Side-chain replacements in a minibinder against peptide deformylase

The surface of peptide deformylase that the binder covers is made of the enzyme's extended N-terminal segment, one face of a helix, and a nearby loop. It mixes aliphatic and aromatic side chains with polar groups and exposed backbone. The binder, a 70-residue helical protein, meets this surface with its first and third helices. Every structure and every verdict on binding described here comes from computational prediction rather than measurement.

Target sequence: MSVVLPVAKRGEDILKLIAAPVSANELNSNWLYQLADAMHATMLERNGVGIAAPQVYISKRVIIVASRPNPRYPDAPEMNAVVMVNPEILEFSSETCLGEEGCLSVPDERGQVERAEMVKVKYLTLQGEAVETIFHGFPARIVQHEVDHLNGILFVERIS

Starting binder sequence: MSPEEQIRAFVIQMEIFERYKDEDEVVEKLLEKLREYKGTEFMEFLLKMGINFAEHKGFPVDEFEERLKQ

Predicted starting complex, target first:
């Protein structure tokens, strides 16, 4: 049975930290798989489209990007969920889009946030395999939102 | 708390969830761990995780906290 974890709320110190990288000897480990599984379950329980490990009180650079239609985002495009270890945005498009965002850590608040339309991301799989890929649109928005969490930034700080 | 201590607390809870299938046993084992670390920052962190579990499983938070004082 997948475990649903507590979610840190706006104002808690852990959300303000710069999350630590996952070290090479932590890749392909039991706890890292368990963490990713629990993050995913927590995200799904809360109708999320992404989640970052600091939101579940683990200050490590792990995110999940998982756009899919749900009650909070009925028009979200569907994609396979992607677990990213040590994600790094290598490129932001000059083109941006204004779009509505919410956050599991800021319940009952949503706002309009300007994000790059496209991002190129480098990351590791849970097994430590290097991946480089490009996201557009809503998935790109999720990547930028979740990477902000790893840098101690909440979406409310980016509302214009 | 360091990321290493956060991971340790996470692992403790996951081991309890894997080993015990009955909700009452899981709650009892969480209470045992909280008592073991009573009066520490680690206990406070672990309690935050345990309260969320108790609420999701329908265990009254007040009863959970009351038993912790014993």
């Amino acid at each position: 049975m997948s475990v649903v974890l507590p979610v840190a709320k706006r104002g808690e110190d852990i959300l303000k930290l710069i999350a630590a990288p996952v070290s090479a000897n932590e890749l392909n480990s039991n706890w890292l798989y368990q963490l990713a599984d629990a993050m995913h379950a927590t995200m799904l329980e809360r109708n999320g489209v992404g989640i970052a490990a600091p939101q579940v009180y683990i200050s490590k650079r792990v995110i999940i990007v998982a756009s899919r239609p749900n009650p909070r985002y009925p028009d979200a495009p569907e994609m396979n969920a992607v677990v990213m270890v040590n994600p790094e945005i290598l490129e932001f498009s000059s083109e941006t889009c204004l779009g509505e965002e919410g956050c599991l850590s800021v319940p009952d608040e949503r706002g309009q946030v300007e994000r790059a339309e496209m991002v190129k991301v480098k990351y590791l799989t849970l097994q430590g395999e290097a991946v480089e890929t490009i996201f557009h649109g809503f998935p790109a928005r999720i990547v930028q939102h979740e990477v902000d969490h790893l840098n101690g930034i909440l979406f409310v700080e980016r509302i214009s | 708390m360091s990321p290493e201590e956060q991971i340790r607390a996470f692992v403790i809870q996951m081991e309890i969830f894997e080993r015990y299938k009955d909700e009452d046993e899981v709650v009892e084992k969480l209470l045992e761990k909280l008592r073991e670390y009573k009066g520490t920052e680690f206990m406070e962190f672990l309690l935050k995780m345990g309260i969320n579990f108790a609420e999701h499983k329908g265990f009254p938070v007040d009863e959970f906290e009351e038993r912790l004082k014993q």

In the starting model, helix 1 of the binder lays Q6, I7, F10, M14, F17 and E18 against the target, and helix 3 contributes F45, K48, M49, N52 and H56. Each mutant is made from, and compared with, the parent sequence, meaning the best design up to that point. All replacements are in the binder.

The first mutant combines Q6D, I7S and K48R, and ranks far lower than the parent sequence. The model no longer places the binder reliably. In the parent, Q6 lies against target I58 and hydrogen-bonds to the backbone of S59, I7 touches target W31 and K60, and K48 forms a salt bridge with target E12. Aspartate shortens the reach at position 6 and serine removes nonpolar surface at 7, but the effects of the three replacements cannot be separated.

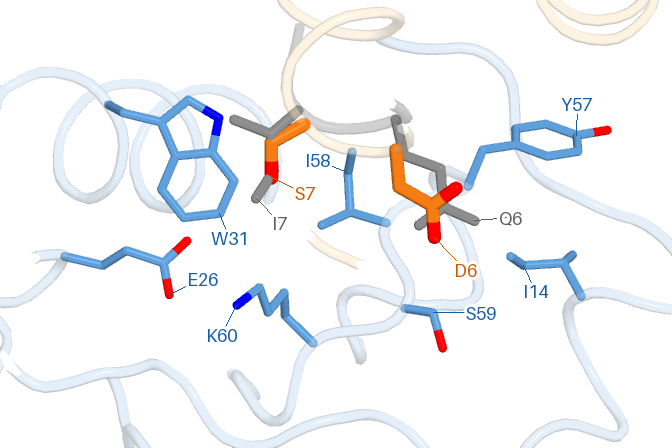
Q6D and I7S near target W31, I58, S59 and K60, with old side chains in gray, new ones in orange and target residues in blue. Throughout, dashed lines are the polar contacts of just the one model drawn; only those that persist from model to model count as bonds in the text.

Together, Q6F, E18Q and H56D give a large predicted loss, with no dependable bound arrangement. Phenylalanine cannot make the side-chain hydrogen bond of Q6, and aspartate puts a charge where H56 rested on target V4. E18Q is milder, since glutamine could still hydrogen-bond to target Q34. Which replacement does the damage is unresolved.

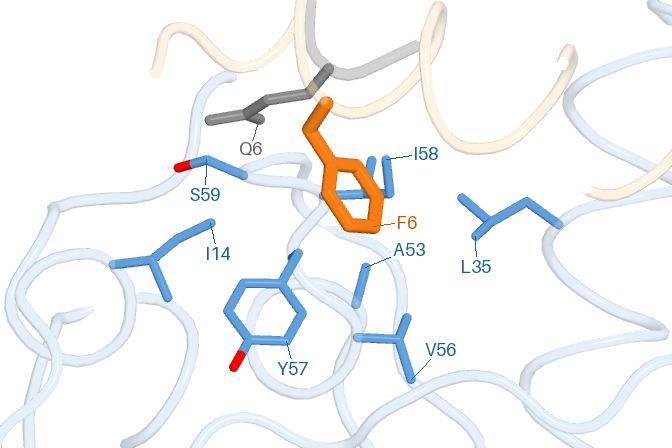
Q6F, laid onto the parent's pose, near target I14, Y57, I58 and S59.

K48M, in helix 3, is predicted to improve binding. The lysine paired with target E12 and lay against target Y57; methionine gives up the salt bridge and keeps the tyrosine contact. A flexible, uncharged chain may suit the aromatic ring better, and an exposed ion pair often contributes little because both partners are already well solvated. This mutant becomes the parent sequence.

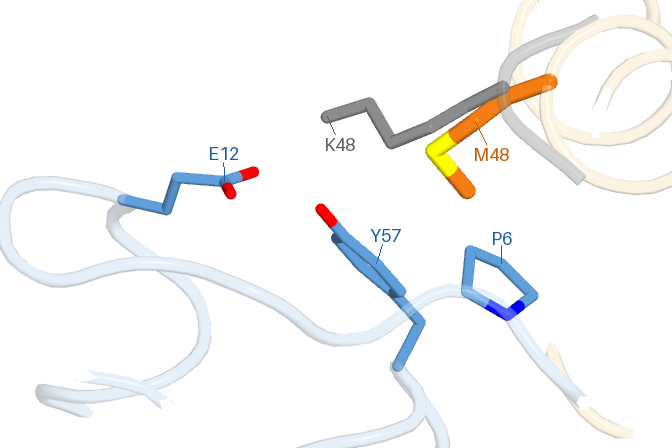
K48M with target P6, E12 and Y57.

With H56K alone, the design is expected to be a much weaker binder. Histidine, in helix 3, sits against V4 in the target's N-terminal segment, whereas the lysine mutant has no trustworthy position on the target. A compact, largely neutral ring probably fits this spot better than a long, charged chain. H56 stays.

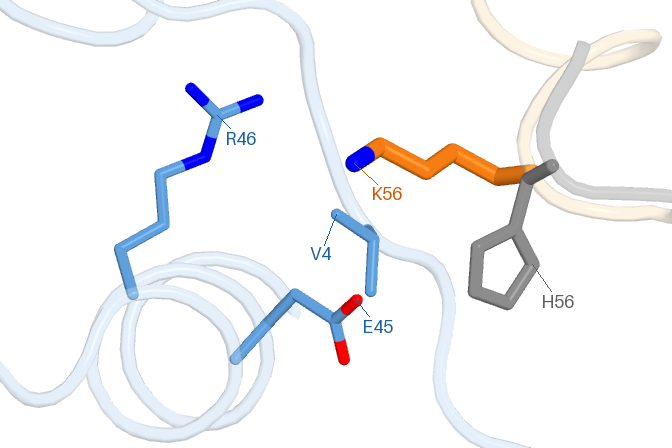
H56K, laid onto the parent's pose, near target V4, E45 and R46.

A mutant carrying F10Y, M14K and N52S ranks far lower, and its docking is uncertain. In the parent sequence, F10 nestles among L5, Q34, L35 and A38 of the target, M14 touches target V3 and Q34, and N52 lies on target P6 while hydrogen-bonding to the V4 backbone. Adding a hydroxyl and a charge to the mostly nonpolar patch around positions 10 and 14 could be costly, although no single replacement can be blamed.

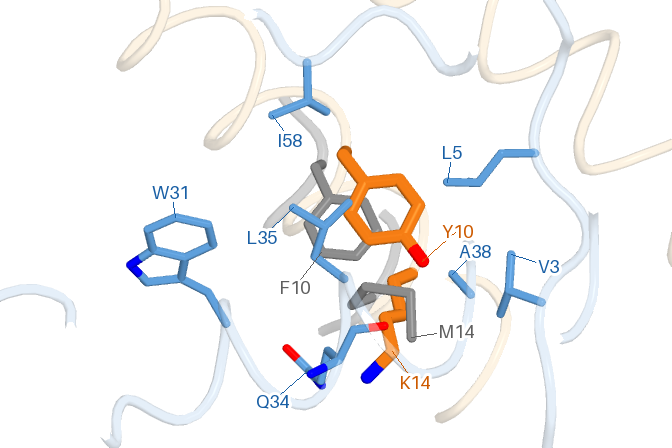
F10Y and M14K, laid onto the parent's pose, near target V3, L5, Q34, L35 and A38.

Q6L by itself is predicted to impair binding severely, and the model fails to settle on a complex. Leucine is close to glutamine in size and could in principle cover target I58, but it has no amide to offer the backbone of S59. That hydrogen bond therefore seems important for locating helix 1. Its loss may also contribute to the results with Q6D and Q6F.

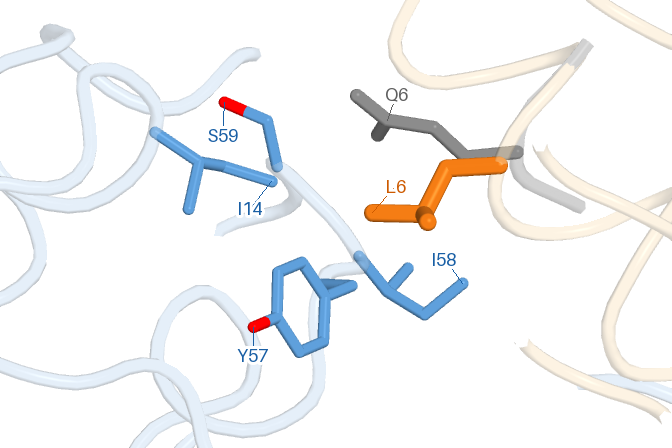
Q6L, laid onto the parent's pose, near target I14, Y57, I58 and S59.

For E18V, further along helix 1, the result is a predicted loss. Glutamate hydrogen-bonds to target Q34, while valine makes no persistent contact with the target. New contacts elsewhere, between binder P3 and target S59 and between binder F53 and target V3, do not compensate. The cause could be the missing polar contact, or the poor fit of a nonpolar, β-branched residue to this helical position. E18 is retained.

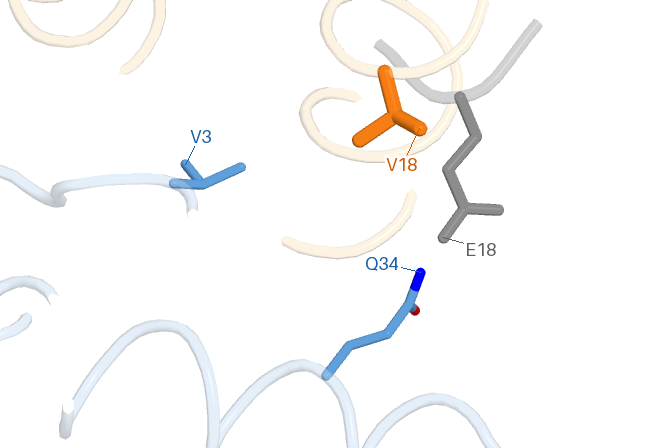
E18V with target V3 and Q34.

The combination of I7W, F45V and M48W ranks far below the parent sequence and yields no credible binding mode. I7 fits against target W31 and K60, and both F45 and M48 rest on target Y57. Two bulky indoles may crowd these sites while valine withdraws a ring from beside the tyrosine, but none of these changes is tested alone.

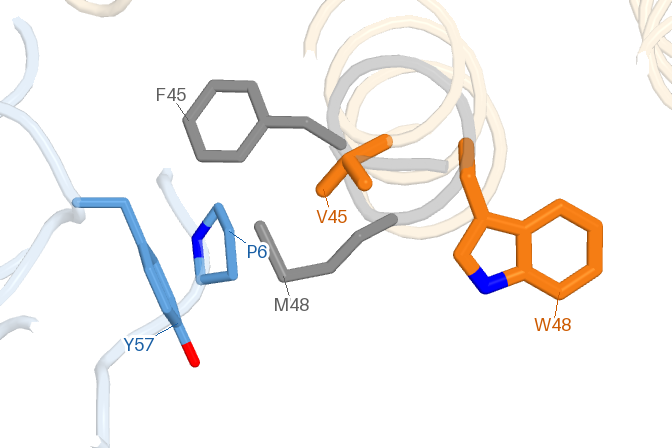
F45V and M48W, laid onto the parent's pose, near target P6 and Y57.

F45H leaves predicted binding about the same. Histidine lies against target Y57 as phenylalanine did, suggesting that a smaller, more polar ring can serve at this position in helix 3. With no gain, the parent sequence keeps F45.

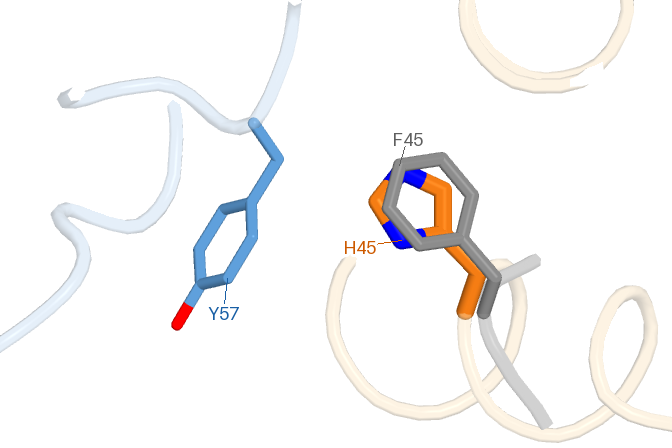
F45H beside target Y57.

The N52A mutant ranks higher. Alanine keeps the contact with target P6 but loses the hydrogen bond to the V4 backbone. Contacts with the target's N-terminal segment also rearrange: binder F53 and H56 now touch V3, M14 and F17 leave it, and H56 leaves V4. A small side chain may let this segment settle differently against helix 3, and alanine also favors helical structure more than asparagine does. The parent sequence now carries K48M and N52A.

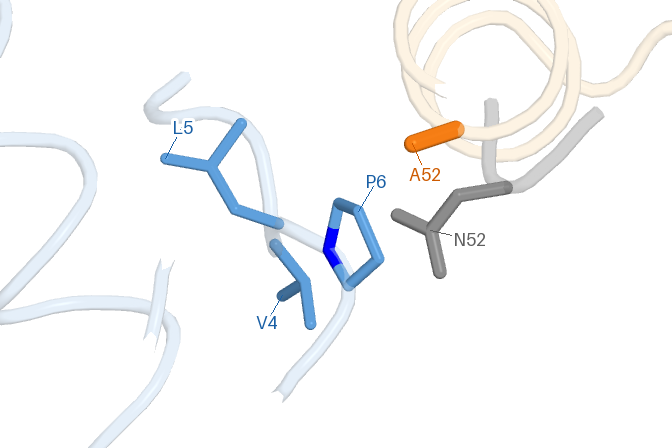
N52A with target V4, L5 and P6.

F45Y is expected to make a weaker binder. Tyrosine keeps the contact with target Y57 and even adds a hydrogen bond to its backbone, so the contacts do not explain the result. Polarity alone is an unlikely cause, given that histidine is tolerated; the extra length of tyrosine is one possibility. The replacement is dropped.

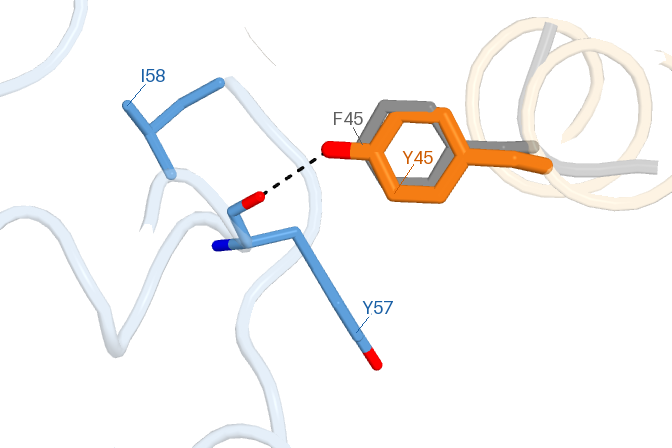
F45Y with target Y57 and I58.

A large predicted loss follows from I7F, M14Q and A52Y together, and the binder's placement becomes unreliable. In the parent sequence, I7 meets target W31 and K60, M14 meets target Q34, and A52 meets target P6. Rings at 7 and 52 may be too large for their spaces, and glutamine makes position 14 more polar. The share of each is unknown.

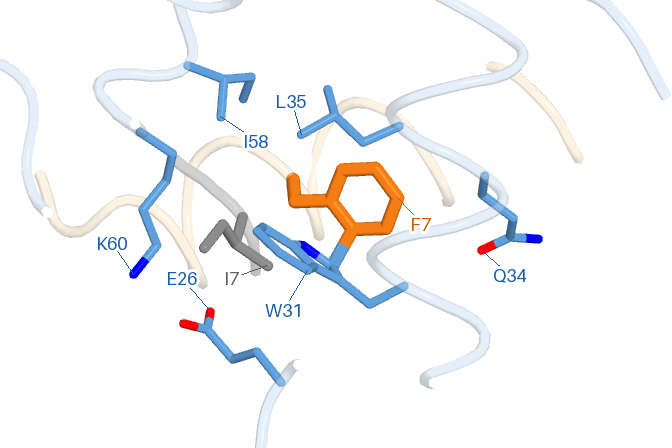
I7F near target E26, W31, Q34, L35, I58 and K60.

Combining Q6R, E18D and H56K is predicted to impair binding greatly, with no well-defined complex. The mutant alters the partners of target S59 and Q34 and replaces H56, which now lies along target M1, S2 and V3. H56K alone was already very unfavorable in an earlier parent, so the result says little about the other two replacements.

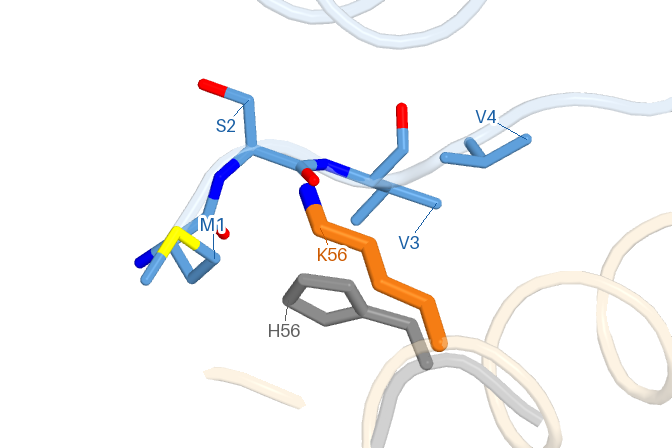
H56K, laid onto the parent's pose, near target M1, S2, V3 and V4.

The mutant with Q6N, E18R and H56R also ranks far lower and cannot be positioned with confidence. Asparagine keeps an amide at position 6 but may be too short to reach the backbone of target S59. The arginines reverse the charge next to target Q34 and put a long cation against the target's N-terminal segment. Any of these could contribute.

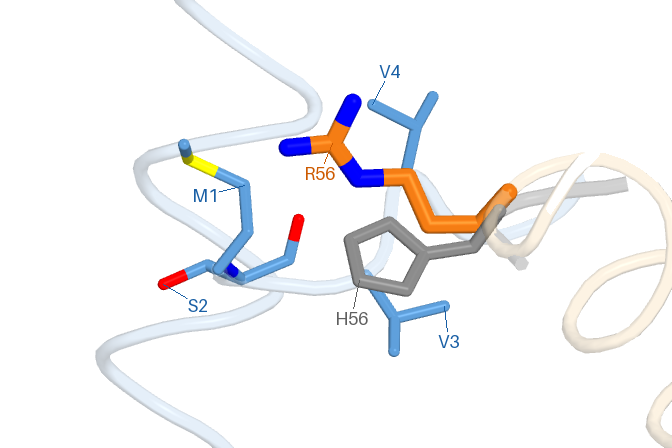
H56R, laid onto the parent's pose, near target M1, S2, V3 and V4.

P3H, Q6M and F45T together are expected to give a far weaker binder, again without a convincing docked structure. In the parent sequence, P3 near the start of helix 1 touches target S59 and K60, and F45 covers target Y57, a contact that the smaller threonine may not maintain. Methionine, like leucine, lacks the amide of Q6. That alone might suffice, but it is not isolated here.

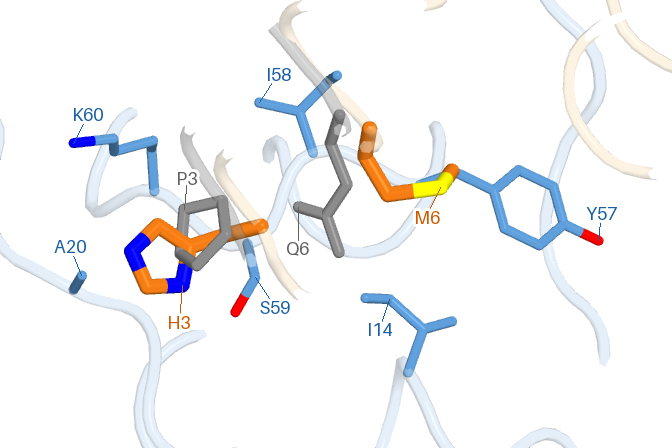
P3H and Q6M near target A20, I58, S59 and K60.

I7V, V11E and M14L, on successive turns of helix 1, produce a large predicted gain. V7 keeps the contacts of isoleucine with target W31 and K60, E11 touches W31 as valine did, and L14 reaches W31 in addition to target Q34. Meanwhile binder F10 loses touch with target A38, and E18 loses its hydrogen bond to Q34. The helix may seat better around the tryptophan, with glutamate offering its methylene groups to the ring and its charge to solvent. The gain belongs to the set, and all three replacements enter the parent sequence.

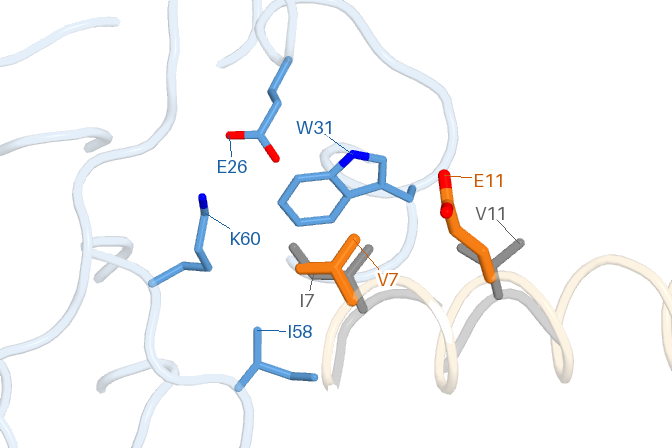
I7V and V11E with target E26, W31, I58 and K60.

E18D ranks level with the parent sequence. Glutamate now rests against target M1, which the shorter aspartate only grazes. This contact appears to matter little, and both residues keep a negative charge where valine earlier fared worse. E18 remains.

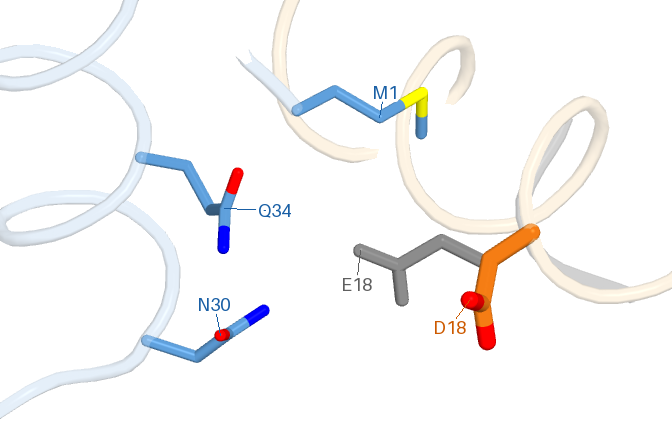
E18D with target M1, N30 and Q34.

The best design overall carries I7V, V11E, M14L, K48M and N52A. It ranks far higher than the starting binder, and its interface is predicted with confidence.

Final binder sequence: MSPEEQVRAFEIQLEIFERYKDEDEVVEKLLEKLREYKGTEFMEFLLMMGIAFAEHKGFPVDEFEERLKQ

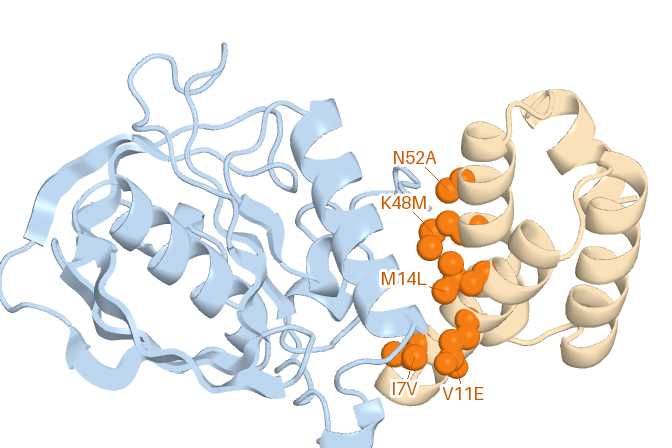
The final complex, with the target in pale blue, the binder in pale orange and the side chains that differ from the start as orange spheres.

On helix 1, the predictions favor glutamine at position 6, lying on target I58 and hydrogen-bonding to the S59 backbone. Every mutant that replaces it ranks far lower, although only leucine is tested alone. They favor V7, E11 and L14 as a group around target W31, alongside F10, which contacts target L5, W31, Q34 and L35. At position 18, either acidic residue serves in the final setting, and the hydrogen bond to Q34 is dispensable there.

On helix 3, the predictions favor phenylalanine or histidine at 45 and methionine at 48 beside target Y57, a small alanine at 52, and histidine at 56, which joins F53 against the target's N-terminal segment. They argue against leucine at 6, valine at 18, tyrosine at 45 and lysine at 56 and, less firmly because the evidence comes from combined replacements, against bulky rings at 7, 48 and 52. An added hydrogen bond or salt bridge is no guarantee of a predicted gain on this surface, where close-fitting side chains of moderate size and one well-placed amide are favored.